Antibody Variants Against the Sulfur Reduction Protein DsrE

The binder, an antibody Fv, covers a largely polar surface of helices and loops on DsrE from an endosymbiont of Galathealinum brachiosum. All structures and binding effects here come from computation rather than experiment.

Target: MVLGLLLITNGYKEDVIGLIKAGLNKGHTVNVFMMDEGVFYCQDKDIVALNDSDKISMSLCDRSCHLRGITAEMIPQSITEGSQLQNAMMHNAADRIINI

Starting binder: VH: EVQLVESGGGLIQPGGSLRLSCSASEFDIFYFFMTWVRQAPGKGLEWVSIIKTTGSTHYADSVKGRFSISRDDSRNTLYLQMNSLRAEDTAVYYCARPYKIRGRPSPDNGLDIWGQGTMVTVSS VL: QSALTQPPSASGSPGQSVTISCTGTRSDVANLEYLSWYQQHPGKAPKLIISEATKRLSGVPARFSGSKSGNRASLTVSGLQTEDEADYYCSSWVDSKKQMVFGTGTKVTVL

The predicted pose of the binder on its target:
């Protein structure tokens, strides 16, 4: 199963971690896209640490970062700096999408 | 200015241990993969280890099981723990930062910031 | 045997051009899209001069250029100057091994 996580808001760190871990523990592929306030999760050590296998990917919206003062040097190297194209690709590939 | 400064080198006997430190200035190592590269006297460059922003680590075959890379993001410092040292580990040890390629979260990136190195000599 | 092979030396007179090759000797280093070049003067740390096979870093003189074709990358130093006398290394990531590899190194001498 391919699970897509669209992270739009900030403040739900434990829920985000729980969903990623649950998906990975069941052997699912987990694709994460961060936009709007959700881009702040890219600066969270515990969330970034989960992005470490061929079963998970993380990407974010560059424009959302720009509007919030997050420069390229403030985005972990393991996260794809992208656009709504990456979000659309996630939606096309996913069996289920969860918005947070 | 962006800067890396290594320390902790010295003279050690075979079988001994050393811990190298690399202090970063004017950037946050949390956002970058960080590497160690060494160069034996009169020899070429040899990649030693990388730690990714996820905390995942990889090593050259010549040091696997003996060396351990780590970092302390709160102190902005990279470490290399070197155990079971051998004569062939004698080298200048550099820490280095890869630059980021937009849209590609890969360790392919060239190393754009280097420290000046610290010398490790393993000799009886 | 190194996965990236360079000639051990190259030389030229001031104003001439010198080209250094870097050849992937294994199938897992045949894609050199993200190959880097470094310049190292004696007693100093290496300096990144070319990234992504062809892209010159800021502050690197225009006389340095990189190219690639197949499993071979080249660094060309045109209009050679005495300060270009240094050791030059290529590097690439080998994803199948999760390791970075440096080329064997080339000593450039200005005659």
């Amino acid at each position: 199963m391919v699970l897509g996580l669209l992270l739009i808001t900030n403040g739900y760190k434990e829920d985000v971690i729980g969903l990623i871990k649950a998906g990975l523990n069941k052997g699912h592929t987990v694709n994460v896209f961060m936009m709007d306030e959700g881009v702040f999760y890219c600066q969270d050590k515990d969330i970034v640490a989960l992005n470490d296998s061929d079963k998970i990917s993380m990407s974010l919206c560059d424009r959302s970062c720009h509007l919030r003062g997050i420069t390229a040097e403030m985005i972990p190297q393991s996260i794809t700096e992208g656009s709504q194209l990456q979000n659309a690709m996630m939606h096309n590939a996913a069996d289920r999408i969860i918005n947070i | 200015e962006v800067q890396l400064v290594e320390s902790g080198g010295g003279l050690i006997q075979p079988g001994g241990s050393l811990r190298l430190s690399c202090s970063a200035s004017e950037f946050d190592i949390f956002y970058f993969f960080m590497t160690w590269v060494r160069q034996a006297p009169g020899k070429g460059l040899e990649w030693v280890s990388i730690i990714k922003t996820t905390g995942s680590t990889h090593y050259a075959d010549s040091v696997k099981g003996r060396f351990s890379i780590s970092r302390d993001d709160s102190r902005n410092t990279l470490y290399l723990q070197m155990n079971s040292l051998r004569a062939e580990d004698t080298a200048v040890y550099y820490c280095a930062r890869p630059y980021k390629i937009r849209g590609r979260p890969s360790p392919d990136n060239g190393l754009d910031i280097w420290g000046q190195g610290t010398m490790v000599t393993v000799s009886s | 045997q190194s996965a990236l092979t360079q000639p051990p030396s190259a030389s030229g007179s001031p104003g001439q051009s010198v080209t250094i090759s870097c050849t992937g000797t294994r199938s897992d280093v045949a894609n050199l899209e993200y190959l880097s070049w470094y310049q190292q003067h004696p007693g100093k740390a290496p300096k990144l001069i070319i990234s992504e096979a062809t892209k010159r870093l800021s502050g690197v003189p225009a006389r340095f250029s990189g190219s690639k074709s197949g499993n071979r990358a080249s660094l060309t130093v045109s209009g050679l100057q005495t300060e270009d006398e240094a050791d030059y290394y290529c590097s690439s990531w080998v994803d199948s091994k999760k390791q970075m590899v440096f080329g064997t190194g080339t000593k450039v001498t200005v005659l």

HC and LC mark the binder's heavy and light chains, each numbered sequentially. Every variant is compared with the parent sequence, the best design up to that point.

HC Y31 hydrogen-bonds to target Q43 and lies against E73 through P76. HC Y99 grazes target Q77, and HC K100 hydrogen-bonds to the backbone of target A72 and I75. How does the variant with HC Y31→D, Y99→K and K100→T compare with the parent sequence?

Prediction: It probably binds far less well. No reliable pose emerges. Aspartate cannot cover the ring's surface, and threonine is probably too short to reach lysine's partners.

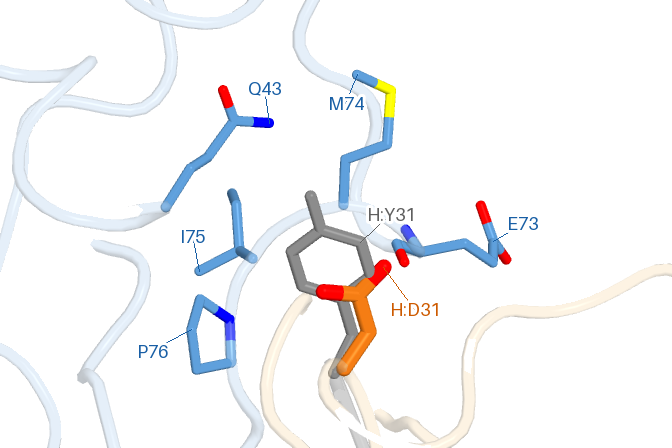
HC Y31→D overlaid on the earlier pose near target Q43 and E73 through P76, with the old side chain gray, the new one orange and the target blue. Throughout, dashed lines are the polar contacts of just the one model drawn; some don't hold up in repeat predictions, and the text doesn't count them.

HC P98 grazes target Q77, HC R102 forms a salt bridge with target D62, and HC P105 rests on target S78 and T80. Do HC P98→A, R102→I and P105→E reduce affinity?

Prediction: Yes, expected affinity drops sharply, and the binder cannot be placed with confidence. Removing a positive charge and adding a negative one plausibly suits the acidic target D62 and E81 poorly.

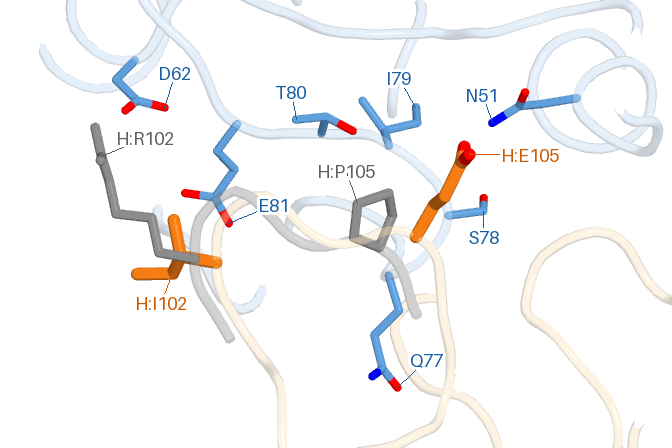
HC P105→E and R102→I near target D62, S78, T80 and E81.

HC F30 lies against target Q43 and K45, HC K100 binds the target backbone, and HC N109 skims target Q77. What do HC F30→V, K100→V and N109→H do to binding?

Prediction: Modelled binding becomes much weaker, with no dependable pose. Valine has no side-chain donor to replace the lysine's hydrogen bonds, though the other replacements may contribute.

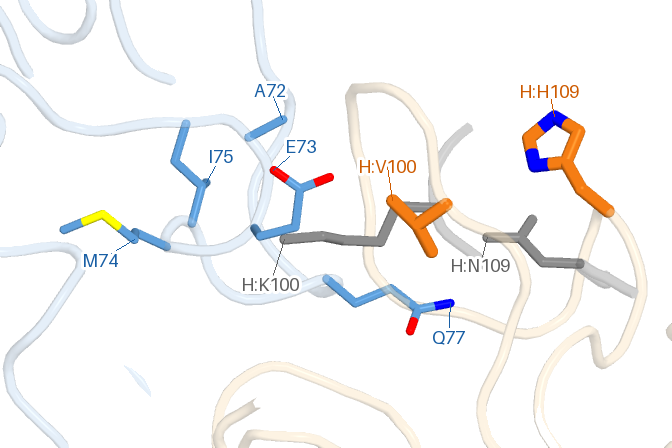
HC K100→V and N109→H overlaid on the earlier pose near target A72, I75 and Q77.

HC Y31 offers its hydroxyl to target Q43, HC P98 grazes target Q77, and HC G103 skims target T80 and E81. Would we expect weaker binding from HC Y31→F, P98→G and G103→N?

Prediction: No, we would expect better binding, and this becomes the parent sequence. HC F31 loses the hydrogen bond to target Q43 but keeps the ring's packing. HC G98 and N103 make only light contact, yet new hydrogen bonds join the HC Y99 backbone to target Q77 and the HC R102 backbone to that of target E81. The CDR-H3 loop may be settling more comfortably.

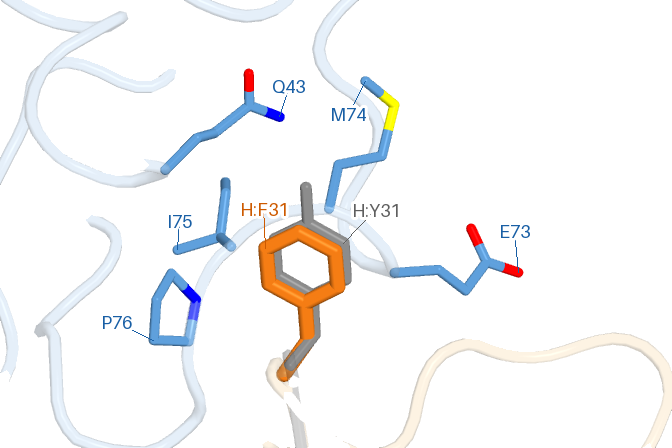
HC Y31→F beside target Q43 and E73 through P76.

HC F31 covers target Q43 and E73 through P76, HC F32 touches target E73, and HC T53 hydrogen-bonds to target S78. Does the variant with HC F31→S, F32→L and T53→I retain, exceed or fall short of the parent sequence's binding?

Prediction: It falls far short, and the model settles on no clear pose. Losing both rings probably strips away packing, while isoleucine lacks the hydroxyl that suits target S78.

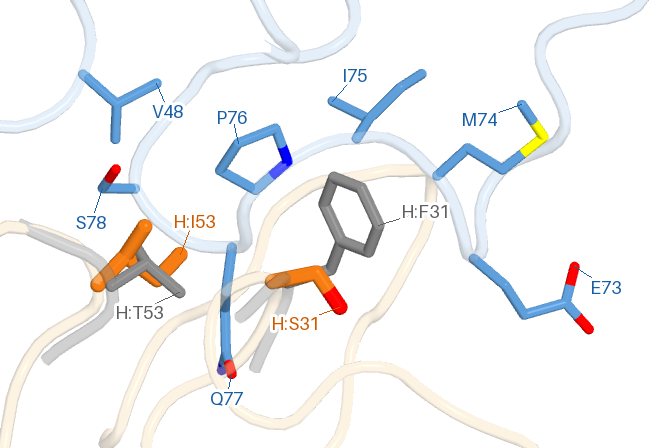
HC F31→S and T53→I overlaid on the earlier pose near target E73 through S78.

HC F30 rests on target Q43 and K45, HC F33 on target Q77 and S78, and HC S56 hydrogen-bonds to target D52. How do HC F30→I, F33→H and S56→K fare?

Prediction: They probably outperform the parent sequence, and all three carry forward. HC H33 keeps the old packing and the backbone hydrogen bond to target Q77, and its polar ring may suit these polar neighbors. HC I30 and K56 make no lasting contact, and HC T54 loses its hydrogen bond to target D52. Backbone pairing with target E81 passes from HC R102 to N103, and HC S106 now packs against target Q77. These mixed changes do not clearly explain the gain.

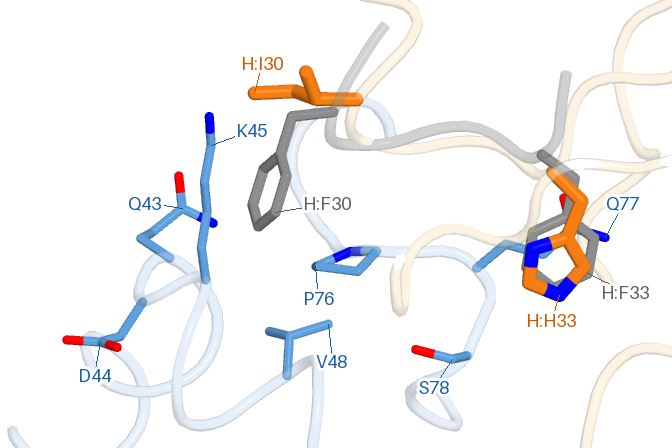
HC F33→H and F30→I near target Q43, K45, Q77 and S78.

HC F32 now only brushes target E73 and Q77, HC T54 rests on target A49, N51 and D52, and HC K100 holds the target backbone. Do HC F32→W, T54→I and K100→R lower affinity?

Prediction: Yes, computed affinity falls steeply. HC W32 adds a hydrogen bond to the backbone of target E73, and HC R100 keeps the lysine's bonds. But HC F31 loses target E73 and I75, and HC H33 loses S78, suggesting that the added bulk displaces neighbors.

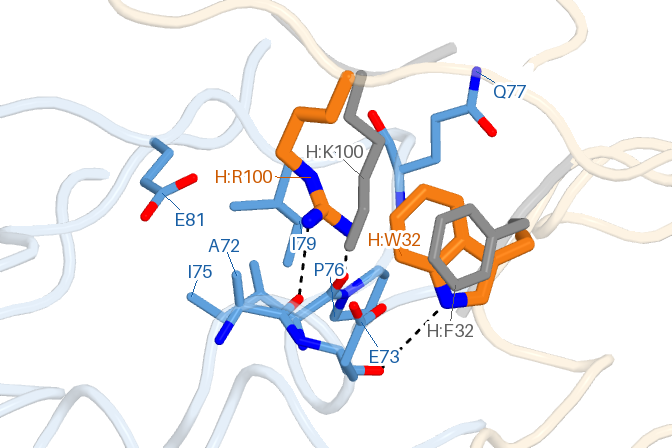
HC K100→R and F32→W near target A72, E73, I75 and Q77.

HC T54 sits by target A49, N51 and D52, HC K100 by target A72 and I75, and HC S106 against target Q77. What follows from HC T54→W, K100→R and S106→A?

Prediction: Modelled binding becomes weaker. HC W54 spreads over target C42 through K45, V48 and P76, HC R100 keeps the backbone bonds, and HC K52 and H58 engage target D52. However, HC A106 loses contact, HC F31 leaves target Q43 and I75, and HC T53 loses its bond to the target S78 backbone. The new contacts apparently fail to repay those losses.

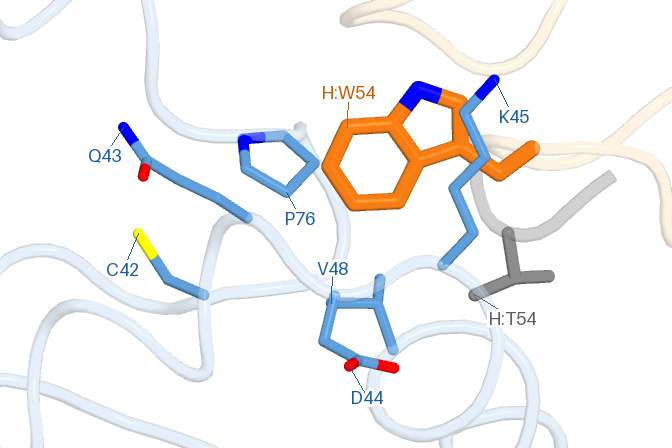
HC T54→W near target C42 through K45, V48 and P76, with the old binder overlaid on the new pose.

HC F31 covers target E73 through P76, HC F32 brushes target E73 and Q77, and HC K100 donates hydrogen bonds to the target backbone. Should we anticipate weaker binding with HC F31→Y, F32→I and K100→D?

Prediction: Yes, far weaker binding is anticipated, and no trustworthy pose appears. The starting binder accommodates tyrosine at HC 31, so suspicion falls more on aspartate, whose negative charge would face backbone carbonyl oxygens.

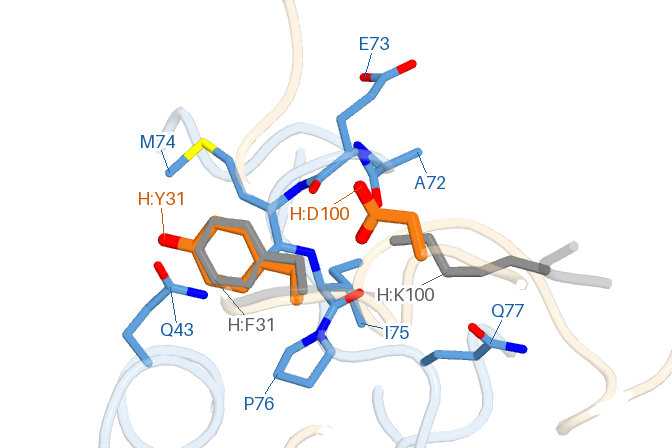
HC F31→Y and K100→D overlaid on the earlier pose near target Q43 and A72 through Q77.

HC F32 lightly touches target E73 and Q77, HC N103 makes backbone hydrogen bonds with target E81 and Q86, and HC S106 meets target Q77. Do HC F32→Y, N103→L and S106→F retain, exceed or fall short of the parent sequence's binding?

Prediction: They are computed to fall far short. HC Y32 adds nothing, and HC F106 loses contact. HC L103 keeps the target E81 pairing and touches G82, but loses Q86. Greasy side chains may be ill suited to this polar edge.

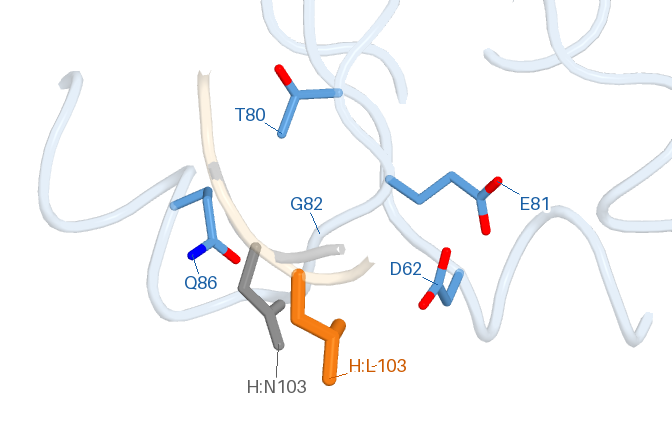
HC N103→L near target E81, G82 and Q86.

HC F31 spans target Q43 and E73 through P76, while the HC Y99 backbone and HC S106 both meet target Q77. How do HC F31→L, Y99→S and S106→D compare with the parent sequence?

Prediction: They probably underperform it badly, and the pose shifts. HC S99 keeps the backbone bond, but HC D106 loses contact and HC L31 packs only on target M74 and P76. Leucine seems unable to stand in for a broad, flat ring.

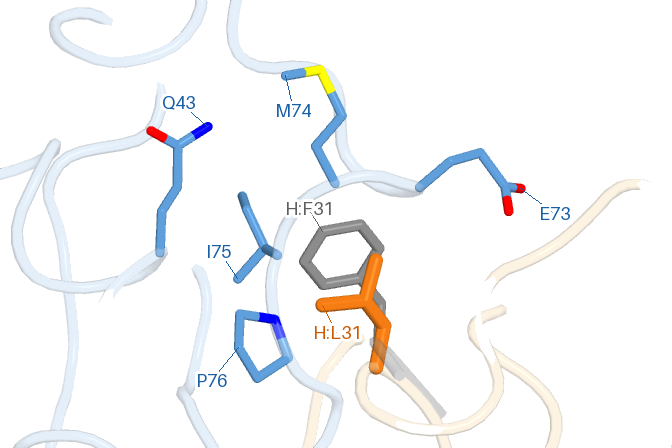
HC F31→L beside target Q43 and E73 through P76.

HC T53 rests on target P76 and Q77 and hydrogen-bonds to S78. HC G98 grazes target Q77, and HC N103 binds target E81 and Q86. Do HC T53→N, G98→L and N103→G reduce affinity?

Prediction: Yes, expected affinity is much reduced. HC N53 keeps the target S78 bonds but loses the Q77 packing, HC L98 gains nothing, and HC G103 loses its hydrogen bonds. Those bonds use the backbone, so the replacements may act by altering the loop's shape.

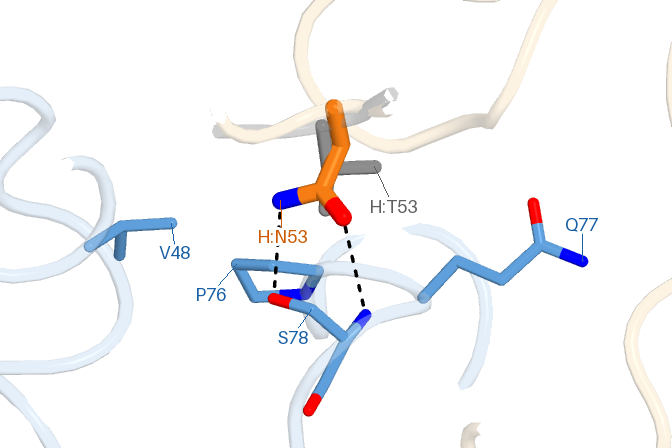
HC T53→N near target P76, Q77 and S78.

HC F31 packs against target Q43 and E73 through P76, while HC I101 and LC K97 have no lasting target contact. What consequence do HC F31→Y, HC I101→V and LC K97→R have?

Prediction: Modelled binding becomes stronger, making this the parent sequence. HC Y31 regains the hydrogen bond to target Q43, though it leaves I75. HC V101 and LC R97 remain out of contact, but LC K98 gains a salt bridge with target D54, and HC T54 trades target D52 for V48. Either new polar link could account for the gain.

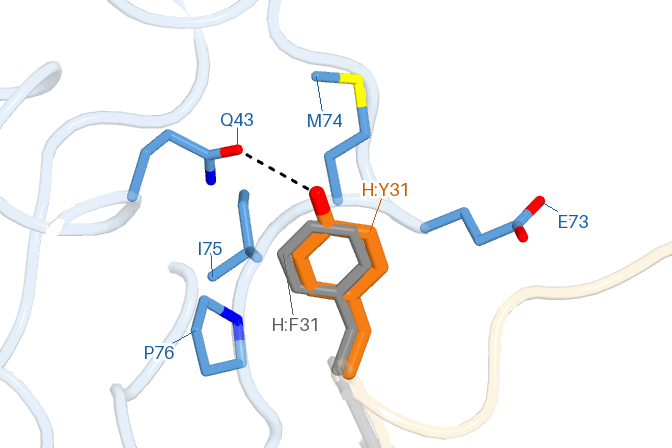
HC F31→Y beside target Q43 and E73 through P76.

HC T53 hydrogen-bonds to target S78, HC Y99 skims target Q77, and HC R102 forms salt bridges with target D62 and E81. Would we anticipate weaker binding from HC T53→R, Y99→D and R102→F?

Prediction: Yes, much weaker binding is anticipated, with no credible pose. Phenylalanine cannot pair with those acids, and arginine may crowd the threonine's site.

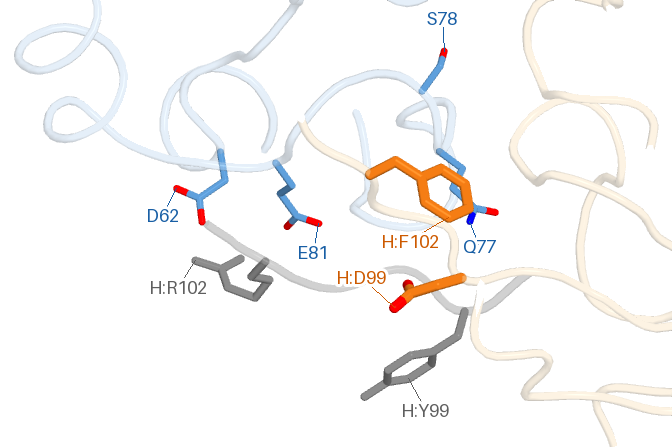
HC R102→F and Y99→D overlaid on the earlier pose near target D62, Q77 and E81.

HC I30 and K56 hold no steady contact, and HC G98 grazes target Q77. Do HC I30→F, K56→S and G98→T retain, exceed or fall short of the parent sequence's binding?

Prediction: They are expected to fall far short. HC F30 regains target Q43 and K45, HC S56 regains D52, and HC T98 presses on Q77. Yet HC K100 loses its bond to the target E73 backbone, HC N103 loses Q86, and HC S106 loses Q77. A side chain at HC 98 may disturb CDR-H3, although its effect is not isolated.

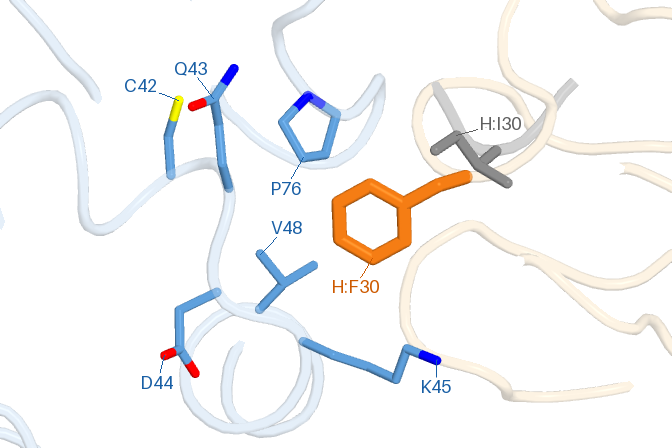
HC I30→F near target Q43, K45 and P76.

HC D28 skims target E73, HC R104 skims target T80, and HC S106 packs against target Q77. How do HC D28→A, R104→T and S106→R measure up?

Prediction: They probably bind far less well than the parent sequence. HC A28 and T104 stay peripheral, HC R106 loses contact, and HC N103 loses target Q86. These modest changes only partly explain so large a drop.

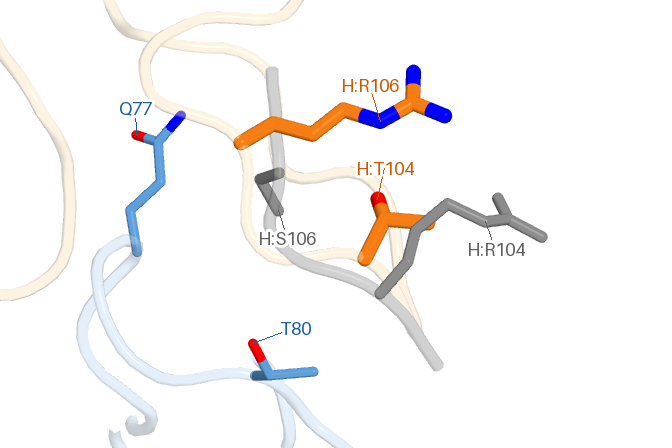
HC R104→T and S106→R near target Q77 and T80.

The best design is therefore the variant made with HC F31→Y, HC I101→V and LC K97→R. It has a confidently modelled interface and is predicted to bind far better than the start. Overall it carries HC F30→I, F33→H, S56→K, P98→G, I101→V and G103→N, plus LC K97→R, with HC Y31 restored.

Final sequence: VH: EVQLVESGGGLIQPGGSLRLSCSASEFDIIYFHMTWVRQAPGKGLEWVSIIKTTGKTHYADSVKGRFSISRDDSRNTLYLQMNSLRAEDTAVYYCARGYKVRNRPSPDNGLDIWGQGTMVTVSS VL: QSALTQPPSASGSPGQSVTISCTGTRSDVANLEYLSWYQQHPGKAPKLIISEATKRLSGVPARFSGSKSGNRASLTVSGLQTEDEADYYCSSWVDSRKQMVFGTGTKVTVL

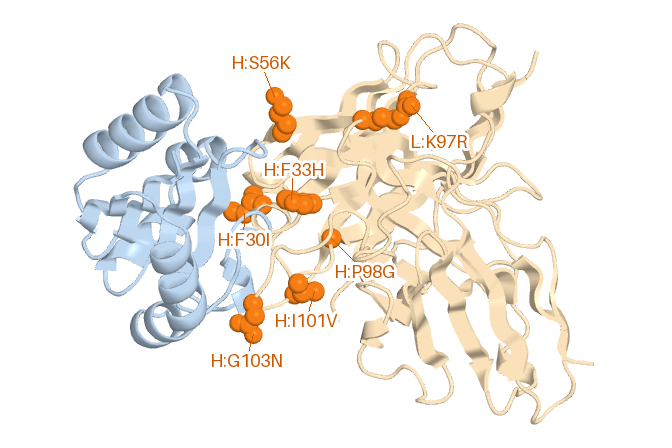
The final complex, with the target pale blue, the binder pale orange and side chains that differ from the start as orange spheres.

What does this target want? Replacements always come in groups, so individual preferences are inferences. The predictions favor an aromatic ring at HC 31 over target E73 through P76, with tyrosine also reaching Q43. Around target Q77 and S78, they favor histidine or phenylalanine at HC 33 and small hydroxyl side chains at HC 53 and 106. They favor lysine at HC 100 for the target's backbone carbonyls, arginine at HC 102 for target D62 and E81, and LC K98 opposite target D54. Glycine at HC 98 and asparagine at HC 103 accompany backbone pairing with target E81.

The predictions disfavor losing the HC 31 ring, removing the positive charges at HC 100 and 102, and adding bulk at HC 32, 54, 98 or 106, where any new contact tends to come at the expense of established ones.